# Variants of a minibinder against an oyster C-type lectin domain

The target is a C-type lectin domain-containing protein from Ostreidae.

Target sequence: MSQQCLQILGLCFAVTVAWCCPYGWIKHGPACYHLGPEEESWFDGMKMCQIHGSVLASVENQEEHNFIVSLMRNTHKSIVWLGGSDWNVEGSFVWEPYGDQITYTNFSPGEPNDYKNSEDCLLIDGSSHKNSTFTWDDRNCQDSHFYVCKQMDDITGNLIG

Starting binder: GLEEMLKEIEKLTERYEKKYVKQNKILYENYLKALEEAKESGEDSEETRKKILEEYKQKAKDHFEIFLEFLGIRTKRIIEKYQ

Modelled complex:
């Protein structure tokens, strides 16, 4: 199925309109998700998401984390960028671009850290033997990894861009 | 008040500029590494060097645009906080 459309009231009614994800995006809850096909820096990943009217994904709870991990497993992409950075306050991550406080986390023990003072961007890491649980890590924003975009629907949230 | 708002914006700007400068340096170093790797692998041609340069220029442009956008969004939110 190329789009995840729900038409509850059909074409004859204007009271409610089924919200659809763009082609190739996967609907989950109030949002559409897409894993980018190429590895990019965090910045280039954010730009790619913005071209599609979205941003790098925030993760608000364990259920959303698990869903993103399922996307990673299904596509065999072992590392994906998330929308978190600590640009404003070192060591204090927020969801970019709006600076929303991160309330749910799934970091590996000992993370996040500031080794080399250049690991400022968040990702999900499923690549290491100890990270078979797909935990979060902070890494150099210029490293190339896959990325996940998230777009909120028009009915329940703000569109990006 | 106004004085507190302006201080907060100034601190935000200084922190974002510091991070932007660090990221620009890393991006340039990656560009230099890409040129060196092409030489070591025997792929060093005018076409390859041009491709590497254009990729670097595009990334630099994207970094700057994101920096300005994030700073603008965060500045607007600070202003709204004091309204």
């Amino acid at each position: 199925m190329s789009q995840q459309c729900l038409q509850i009231l059909g074409l004859c009614f204007a009271v409610t309109v089924a919200w659809c994800c763009p082609y190739g995006w996967i609907k989950h809850g109030p949002a559409c998700y897409h894993l980018g096909p190429e590895e990019e820096s965090w910045f280039d990943g954010m730009k790619m998401c913005q071209i599609h009217g979205s941003v790098l994904a925030s993760v608000e709870n364990q259920e959303e984390h698990n869903f993103i991990v399922s996307l990673m497993r299904n596509t065999h992409k072992s590392i994906v960028w998330l929308g978190g950075s600590d640009w404003n306050v070192e060591g204090s991550f927020v969801w970019e671009p709006y600076g929303d406080q991160i309330t749910y986390t799934n970091f590996s023990p000992g993370e996040p850290n500031d080794y080399k003072n250049s690991e400022d961007c968040l990702l999900i890491d499923g690549s290491s033997h100890k990270n078979s649980t797909f935990t979060w890590d902070d890494r150099n924003c210029q490293d190339s990894h896959f990325y996940v975009c998230k777009q909120m629907d028009d009915i329940t949230g703000n569109l990006i861009g | 008040g106004l004085e507190e708002m302006l201080k907060e914006i100034e601190k935000l700007t200084e922190r974002y500029e510091k991070k932007y400068v660090k990221q620009n340096k890393i991006l340039y170093e990656n560009y230099l590494k890409a040129l060196e790797e092409a030489k070591e692998s025997g792929e060093d041609s005018e076409e390859t060097r041009k491709k590497i340069l254009e990729e670097y220029k595009q990334k630099a442009k994207d970094h700057f645009e994101i920096f300005l956008e994030f700073l603008g969004i965060r500045t607007k939110r600070i202003i709204e906080k004091y309204q």

Every structure and binding effect here is computed, and none is measured.

1. We begin with K59D/H63F, on the binder's second helix. Lys59 grazes the target's Asp44, and His63 rests against its Phe43. Following these substitutions, the complex is predicted to be about equally stable, so the starting design remains the current lead. Phe63 also reaches target Trp87, while Asp59 puts a negative charge beside Asp44, so a gain and a penalty may cancel.

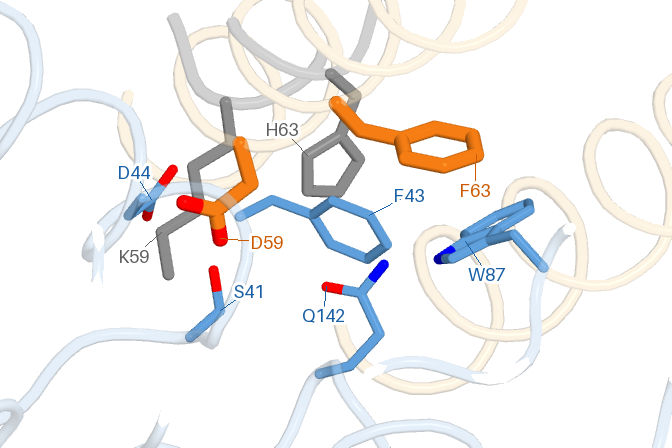
K59D/H63F near target Phe43, Asp44 and Trp87, with old side chains gray, new ones orange and target residues blue. Here and below, any dashes link polar atoms that lie close in one sampled model; the description keeps to bonds found in a majority of the models.

2. In D62N/H63I, the original Asp62 lies against target Lys47, close to the like-charged Asp44, and His63 touches target Phe43. Once the pair is introduced, the modelled interaction strengthens greatly, and this becomes the current lead. Asn62 hydrogen-bonds to Asp44, Ile63 stays on Phe43, and binder Ile66 reaches target Trp87. Relieving repulsion and giving an aromatic ring a nonpolar partner could both contribute.

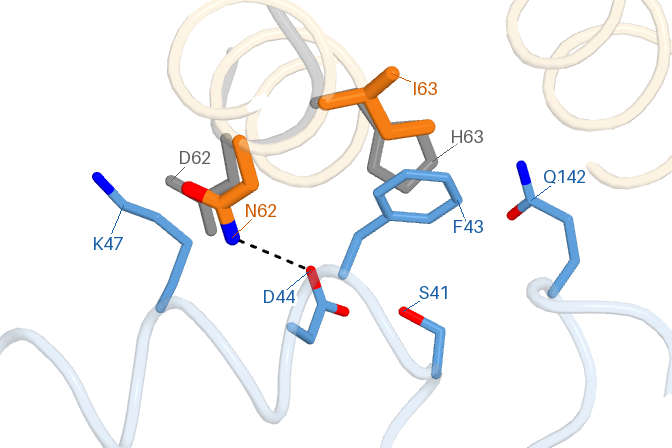
D62N/H63I beside target Phe43, Asp44 and Lys47.

3. Next comes K19Y/I63D. On the first helix, Lys19 forms salt bridges with target Asp86 and Glu90 and leans on Trp87, while Ile63 covers target Phe43. With these substitutions, the binder is expected to bind less avidly. Tyr19 contacts target Trp87 and Asp120 but cannot form salt bridges. Asp63 hydrogen-bonds to target Gln142 yet sits near Asp44. Both changes probably suit this acidic surface poorly.

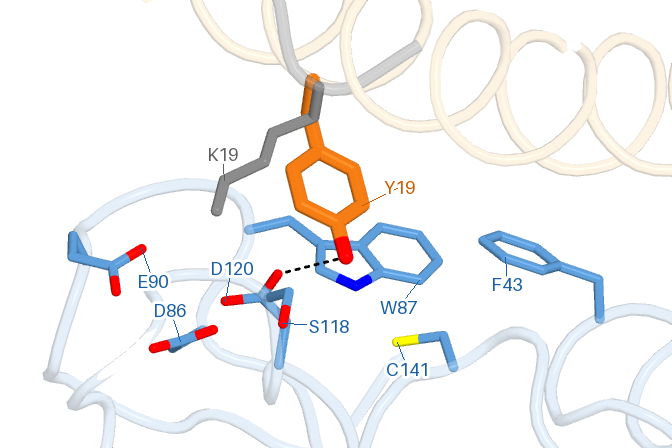
K19Y among target Asp86, Trp87, Glu90 and Asp120.

4. I66R/F70A alters the middle of the second helix. Ile66 touches target Phe43, Met46, Lys47 and Trp87, and Phe70 touches target Trp42, Met46, Trp87, Glu96 and Pro97. The predicted complex is far less stable. No reliable pose emerges, so we can only infer that adding a charge and removing a ring disrupts nonpolar packing.

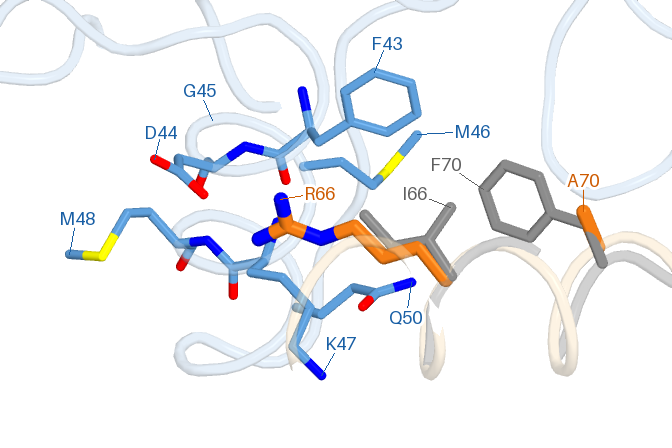
I66R/F70A laid onto the current lead's pose, near target Phe43, Met46 and Lys47.

5. K19Y/F70N replaces the lysine that pairs with target Asp86 and Glu90 and the ring that meets target Trp42 and Met46. The computed interaction weakens. Tyr19 lies against target Trp87 and Asp120, without the salt bridges. Asn70 hydrogen-bonds to target Glu96 but leaves Trp42 and Met46. Either loss could be responsible.

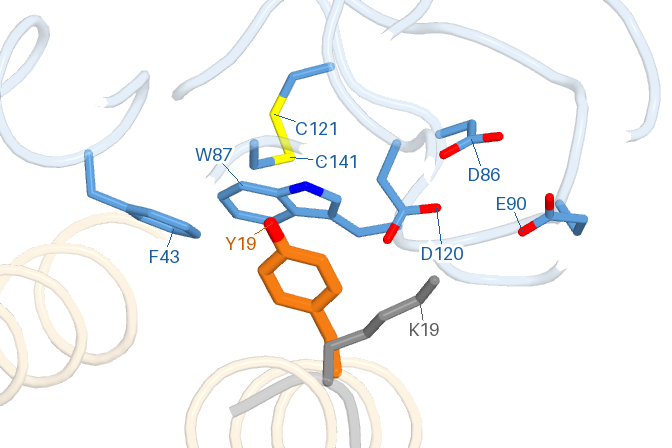
K19Y with target Asp86, Trp87, Glu90 and Asp120.

6. In E17F/R74Q, Glu17 has no lasting target contact, while Arg74 forms a salt bridge with target Glu96 and touches Tyr98. This variant is expected to bind more avidly and becomes the current lead. Gln74 hydrogen-bonds to Glu96 and the backbone of target Pro97, and binder Tyr16 gains a hydrogen bond to Glu96. This network may explain the gain, though Phe17, still off the interface, could act indirectly.

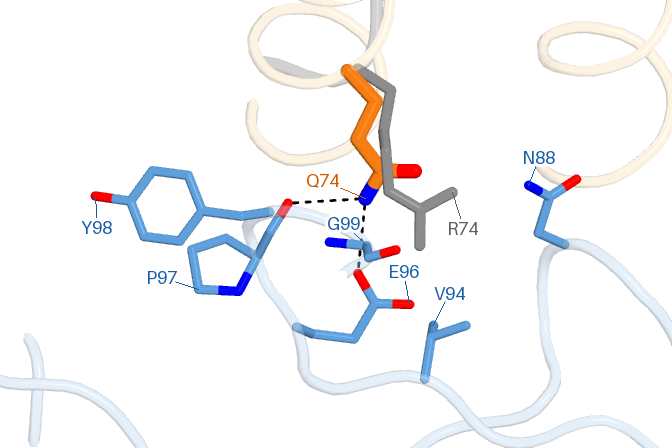
R74Q beside target Glu96, Pro97 and Tyr98.

7. Now consider Q23L/I73M. Gln23 hydrogen-bonds to target Gln142 and touches Phe43 and Trp87, while Ile73 sits on target Pro97 and Tyr98. Following the change, the modelled complex is much less stable. Met73 keeps the same partners, but Leu23 retains only the backbone hydrogen bond to Gln142, and binder Lys19 loses its salt bridge to target Asp120. The lost polar contacts are a plausible cause.

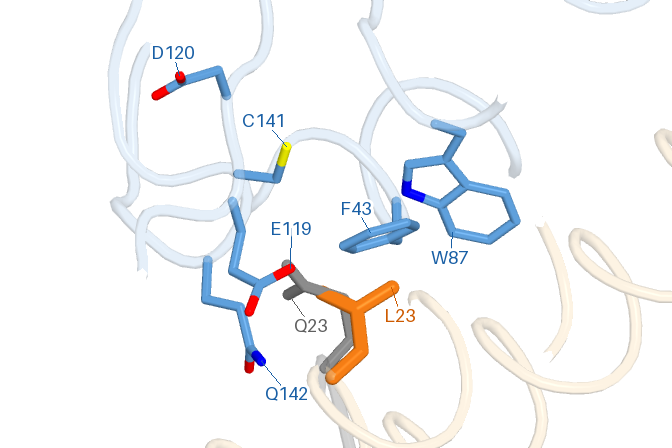
Q23L near target Phe43, Trp87, Asp120 and Gln142.

8. I63A/K76L changes Ile63, which rests on target Phe43, and Lys76, which has no regular target partner. Once it is introduced, the predicted interaction weakens. Ala63 still touches Phe43, Leu76 stays clear, and binder Gln23 loses its backbone hydrogen bond to target Gln142. Alanine may cover too little of the ring.

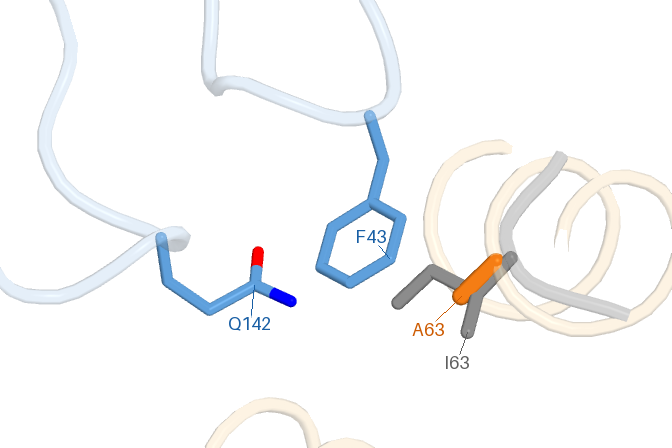
I63A with target Phe43 and Gln142.

9. In L12H/Y16I, Leu12 only brushes target Asn88, whereas Tyr16 lies against target Trp87 and Asn88 and hydrogen-bonds to Glu96. With this pair, the binder is predicted to bind less avidly. His12 remains marginal, and Ile16 scarcely reaches Trp87. A short nonpolar side chain at 16 probably cannot replace tyrosine's link to Glu96.

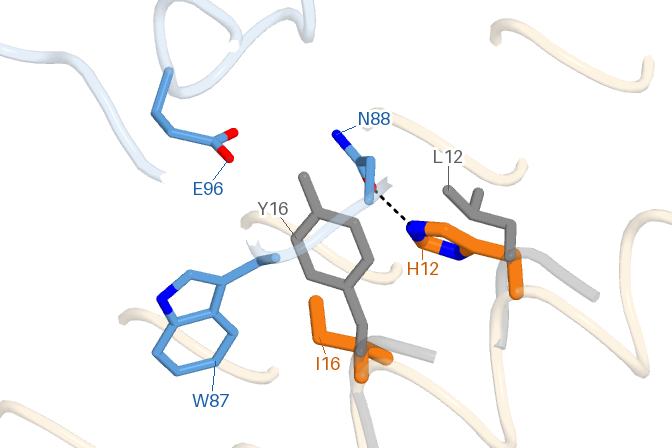
L12H/Y16I near target Trp87, Asn88 and Glu96.

10. F70R/Q74H replaces the ring on target Trp42 and Met46 and the glutamine bonded to target Glu96 and Pro97. The computed complex is far less stable. Arg70 forms a salt bridge with Glu96, and both new residues hydrogen-bond to target Asn88. However, Arg70 misses Trp42 and Met46, and binder Tyr16 loses Glu96. The new polar contacts apparently cannot repay those losses.

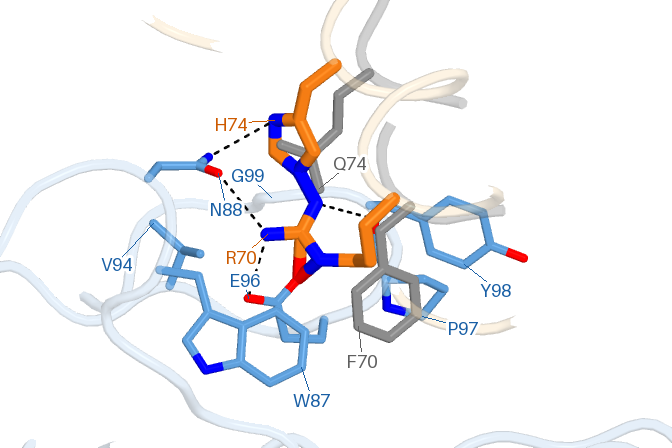
F70R/Q74H among target Asn88, Glu96, Pro97 and Gly99.

11. Y16L/N62D changes two hydrogen-bonding residues, Tyr16 at target Glu96 and Asn62 at target Asp44. Once both substitutions are in place, the modelled interaction weakens. Leu16 touches only target Trp87, and Asp62 again puts like charges together. Each likely carries a cost, though this variant cannot separate them.

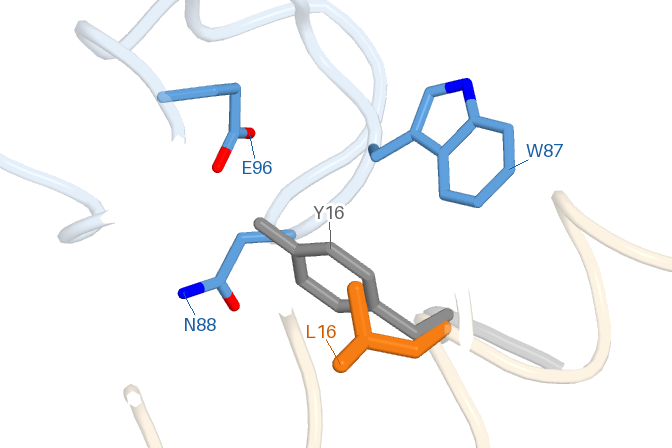
Y16L beside target Trp87, Asn88 and Glu96.

12. In L27K/K59R, Leu27 rests against target Gln142, and Lys59, in the current lead, pairs with target Asp44. With these substitutions, the binder is expected to bind far less avidly. Yet Lys27 adds a hydrogen bond to Gln142, and Arg59 keeps the salt bridge. These local contacts do not explain the drop, although binder Tyr16 does lose target Glu96 elsewhere.

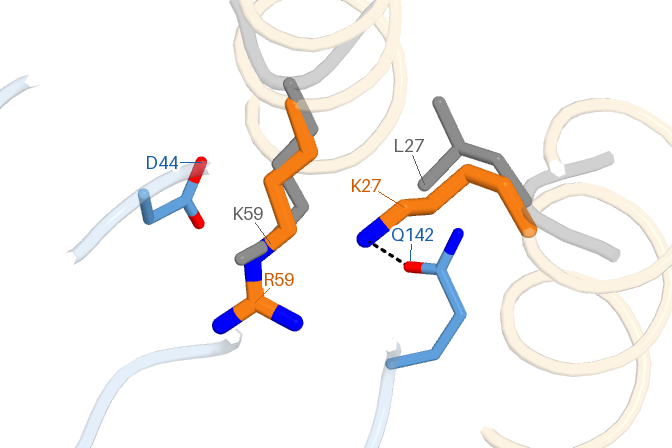
L27K/K59R with target Gln142 and Asp44.

13. I63V/F70N alters Ile63, on target Phe43, and Phe70, on target Trp42, Met46, Glu96 and Pro97. Following this change, the predicted complex is much less stable. The binder cannot be placed with confidence. Trimming one nonpolar contact while making another polar may remove too much packing.

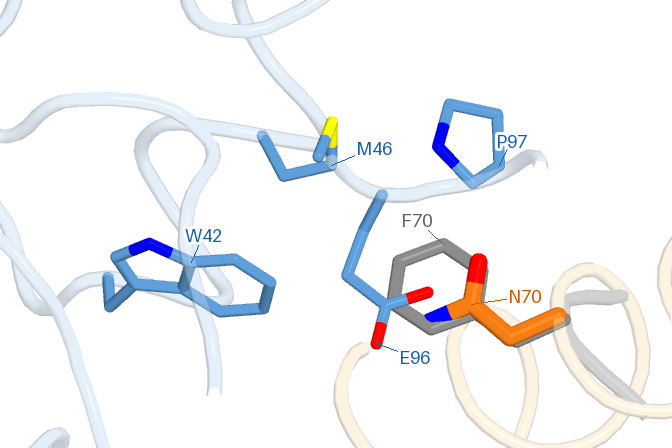
F70N laid onto the current lead's pose, near target Trp42, Met46, Glu96 and Pro97.

14. Take L27Q/Q74S. Leu27 touches target Gln142, while Gln74 hydrogen-bonds to target Glu96 and Pro97 and leans on Tyr98. The computed interaction weakens. Gln27 only skims Gln142, Ser74 trades the old partners for target Asn88, and binder Tyr16 loses Glu96. Serine may be too short to sustain that network.

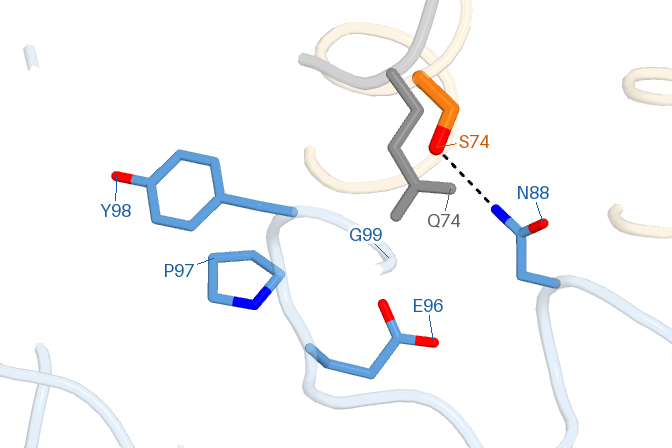
Q74S near target Asn88, Glu96, Pro97 and Tyr98.

15. In Y16R/I66L, Tyr16 contacts target Trp87, Asn88 and Glu96, and Ile66 contacts target Phe43, Met46 and Lys47. With this pair, the binder is predicted to bind more avidly, making it the current lead. Arg16 stays on Trp87, hydrogen-bonds to Asn88 and forms a salt bridge with Glu96, while Leu66 keeps isoleucine's partners. Arginine offers reach and charge that isoleucine and leucine lack at 16, a likely benefit, though Leu66 may also fit better.

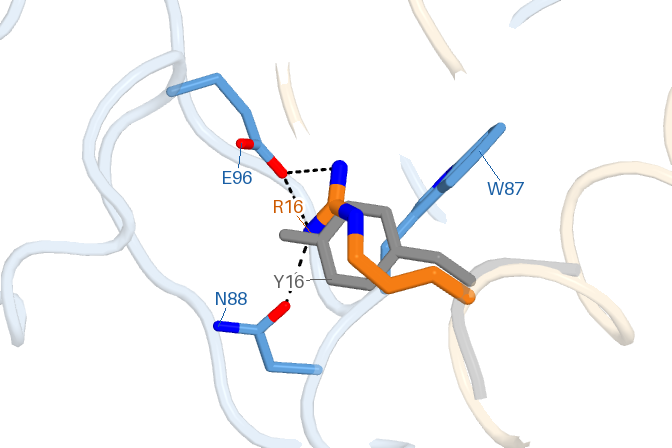
Y16R with target Trp87, Asn88 and Glu96.

16. K22Q/R77M replaces Lys22, which pairs with target Asp120, and Arg77, which pairs with target Asp100 and hydrogen-bonds to the Tyr98 backbone. The modelled complex is about equally stable, and the current lead stays. Gln22 hardly meets the target, and Met77 keeps only its packing against Tyr98. These salt bridges seem to add little, perhaps because water competes for them.

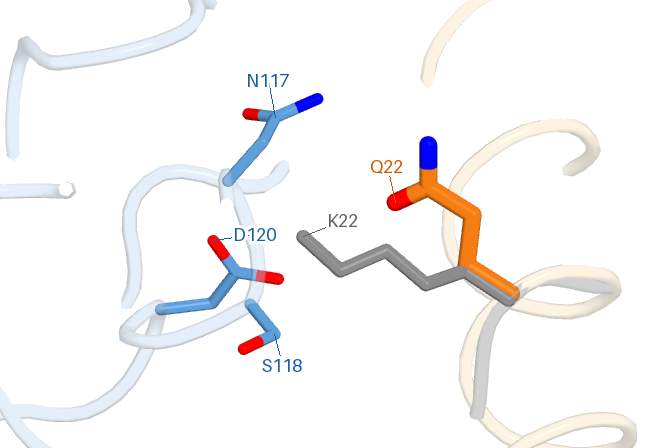
K22Q beside target Asn117, Ser118 and Asp120.

17. In R15N/F70I, Arg15 lies against target Asn88, and Phe70 spans target Trp42, Met46, Glu96 and Pro97. Once the pair is introduced, the predicted interaction persists essentially unaltered, so it is not carried forward. Asn15 hydrogen-bonds to the Asn88 backbone, while Ile70 keeps only Glu96 and Pro97. A sizeable nonpolar residue may suffice at 70, or Asn15 may offset a loss.

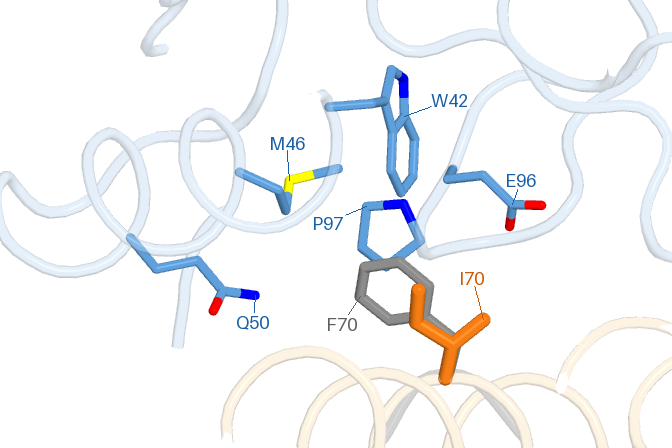
F70I near target Trp42, Met46, Glu96 and Pro97.

18. R15N/F70M again changes the arginine on target Asn88 and the ring on target Trp42 and Met46. The binder is expected to bind much as before, and the current lead is kept. Asn15 makes the same backbone bond, and Met70 retains all of phenylalanine's partners. Since isoleucine fares similarly, nonpolar bulk may matter more here than the exact contacts.

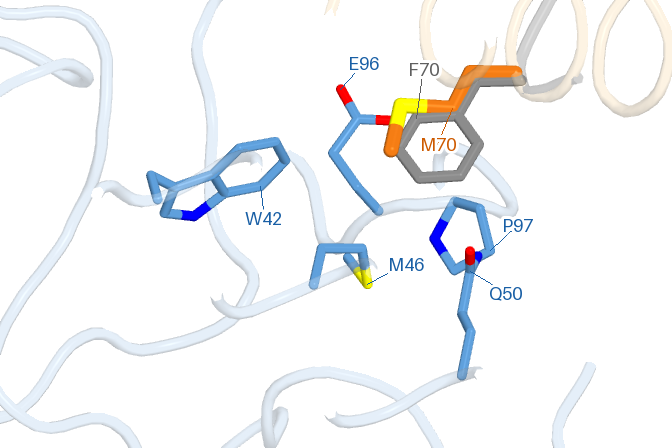
F70M among target Trp42, Met46, Glu96 and Pro97.

The best design overall is variant 15, which carries Y16R/E17F/D62N/H63I/I66L/R74Q. Its interface is modelled with confidence, and it is predicted to bind far better than the start.

Final binder: GLEEMLKEIEKLTERRFKKYVKQNKILYENYLKALEEAKESGEDSEETRKKILEEYKQKAKNIFELFLEFLGIQTKRIIEKYQ

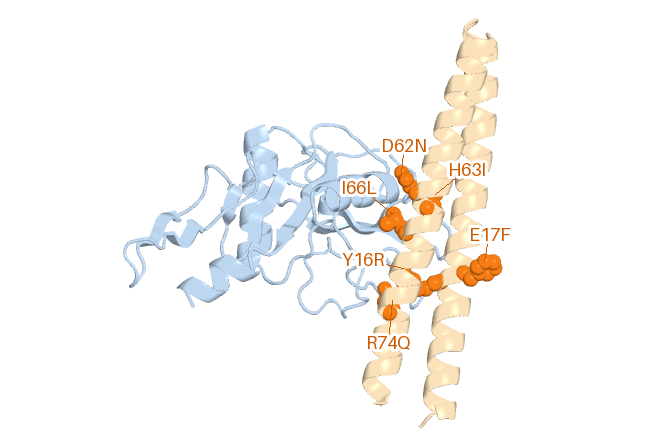
The whole final complex, with the target pale blue, the binder pale orange and side chains that differ from the start as orange spheres.

So what does this target want? Because substitutions come in pairs, individual preferences are inferences. The predictions favor substantial nonpolar side chains at binder positions 63, 66 and 70, facing target Trp42, Phe43, Met46 and Pro97. Isoleucine, leucine and phenylalanine respectively fill these places, with isoleucine or methionine tolerated at 70 alongside Asn15.

Around that core, they favor polar partners for the target's acids: binder Arg16 and Gln74 for Glu96, Lys19 for Asp86, Glu90 and Asp120, and neutral Asn62 for Asp44. They also favor keeping binder Gln23 and Leu27 against target Gln142. They disfavor acids at 62 or 63, tiny or polar residues at 70, arginine at 66, and replacements at 16, 19 or 74 that give up those salt bridges and hydrogen bonds.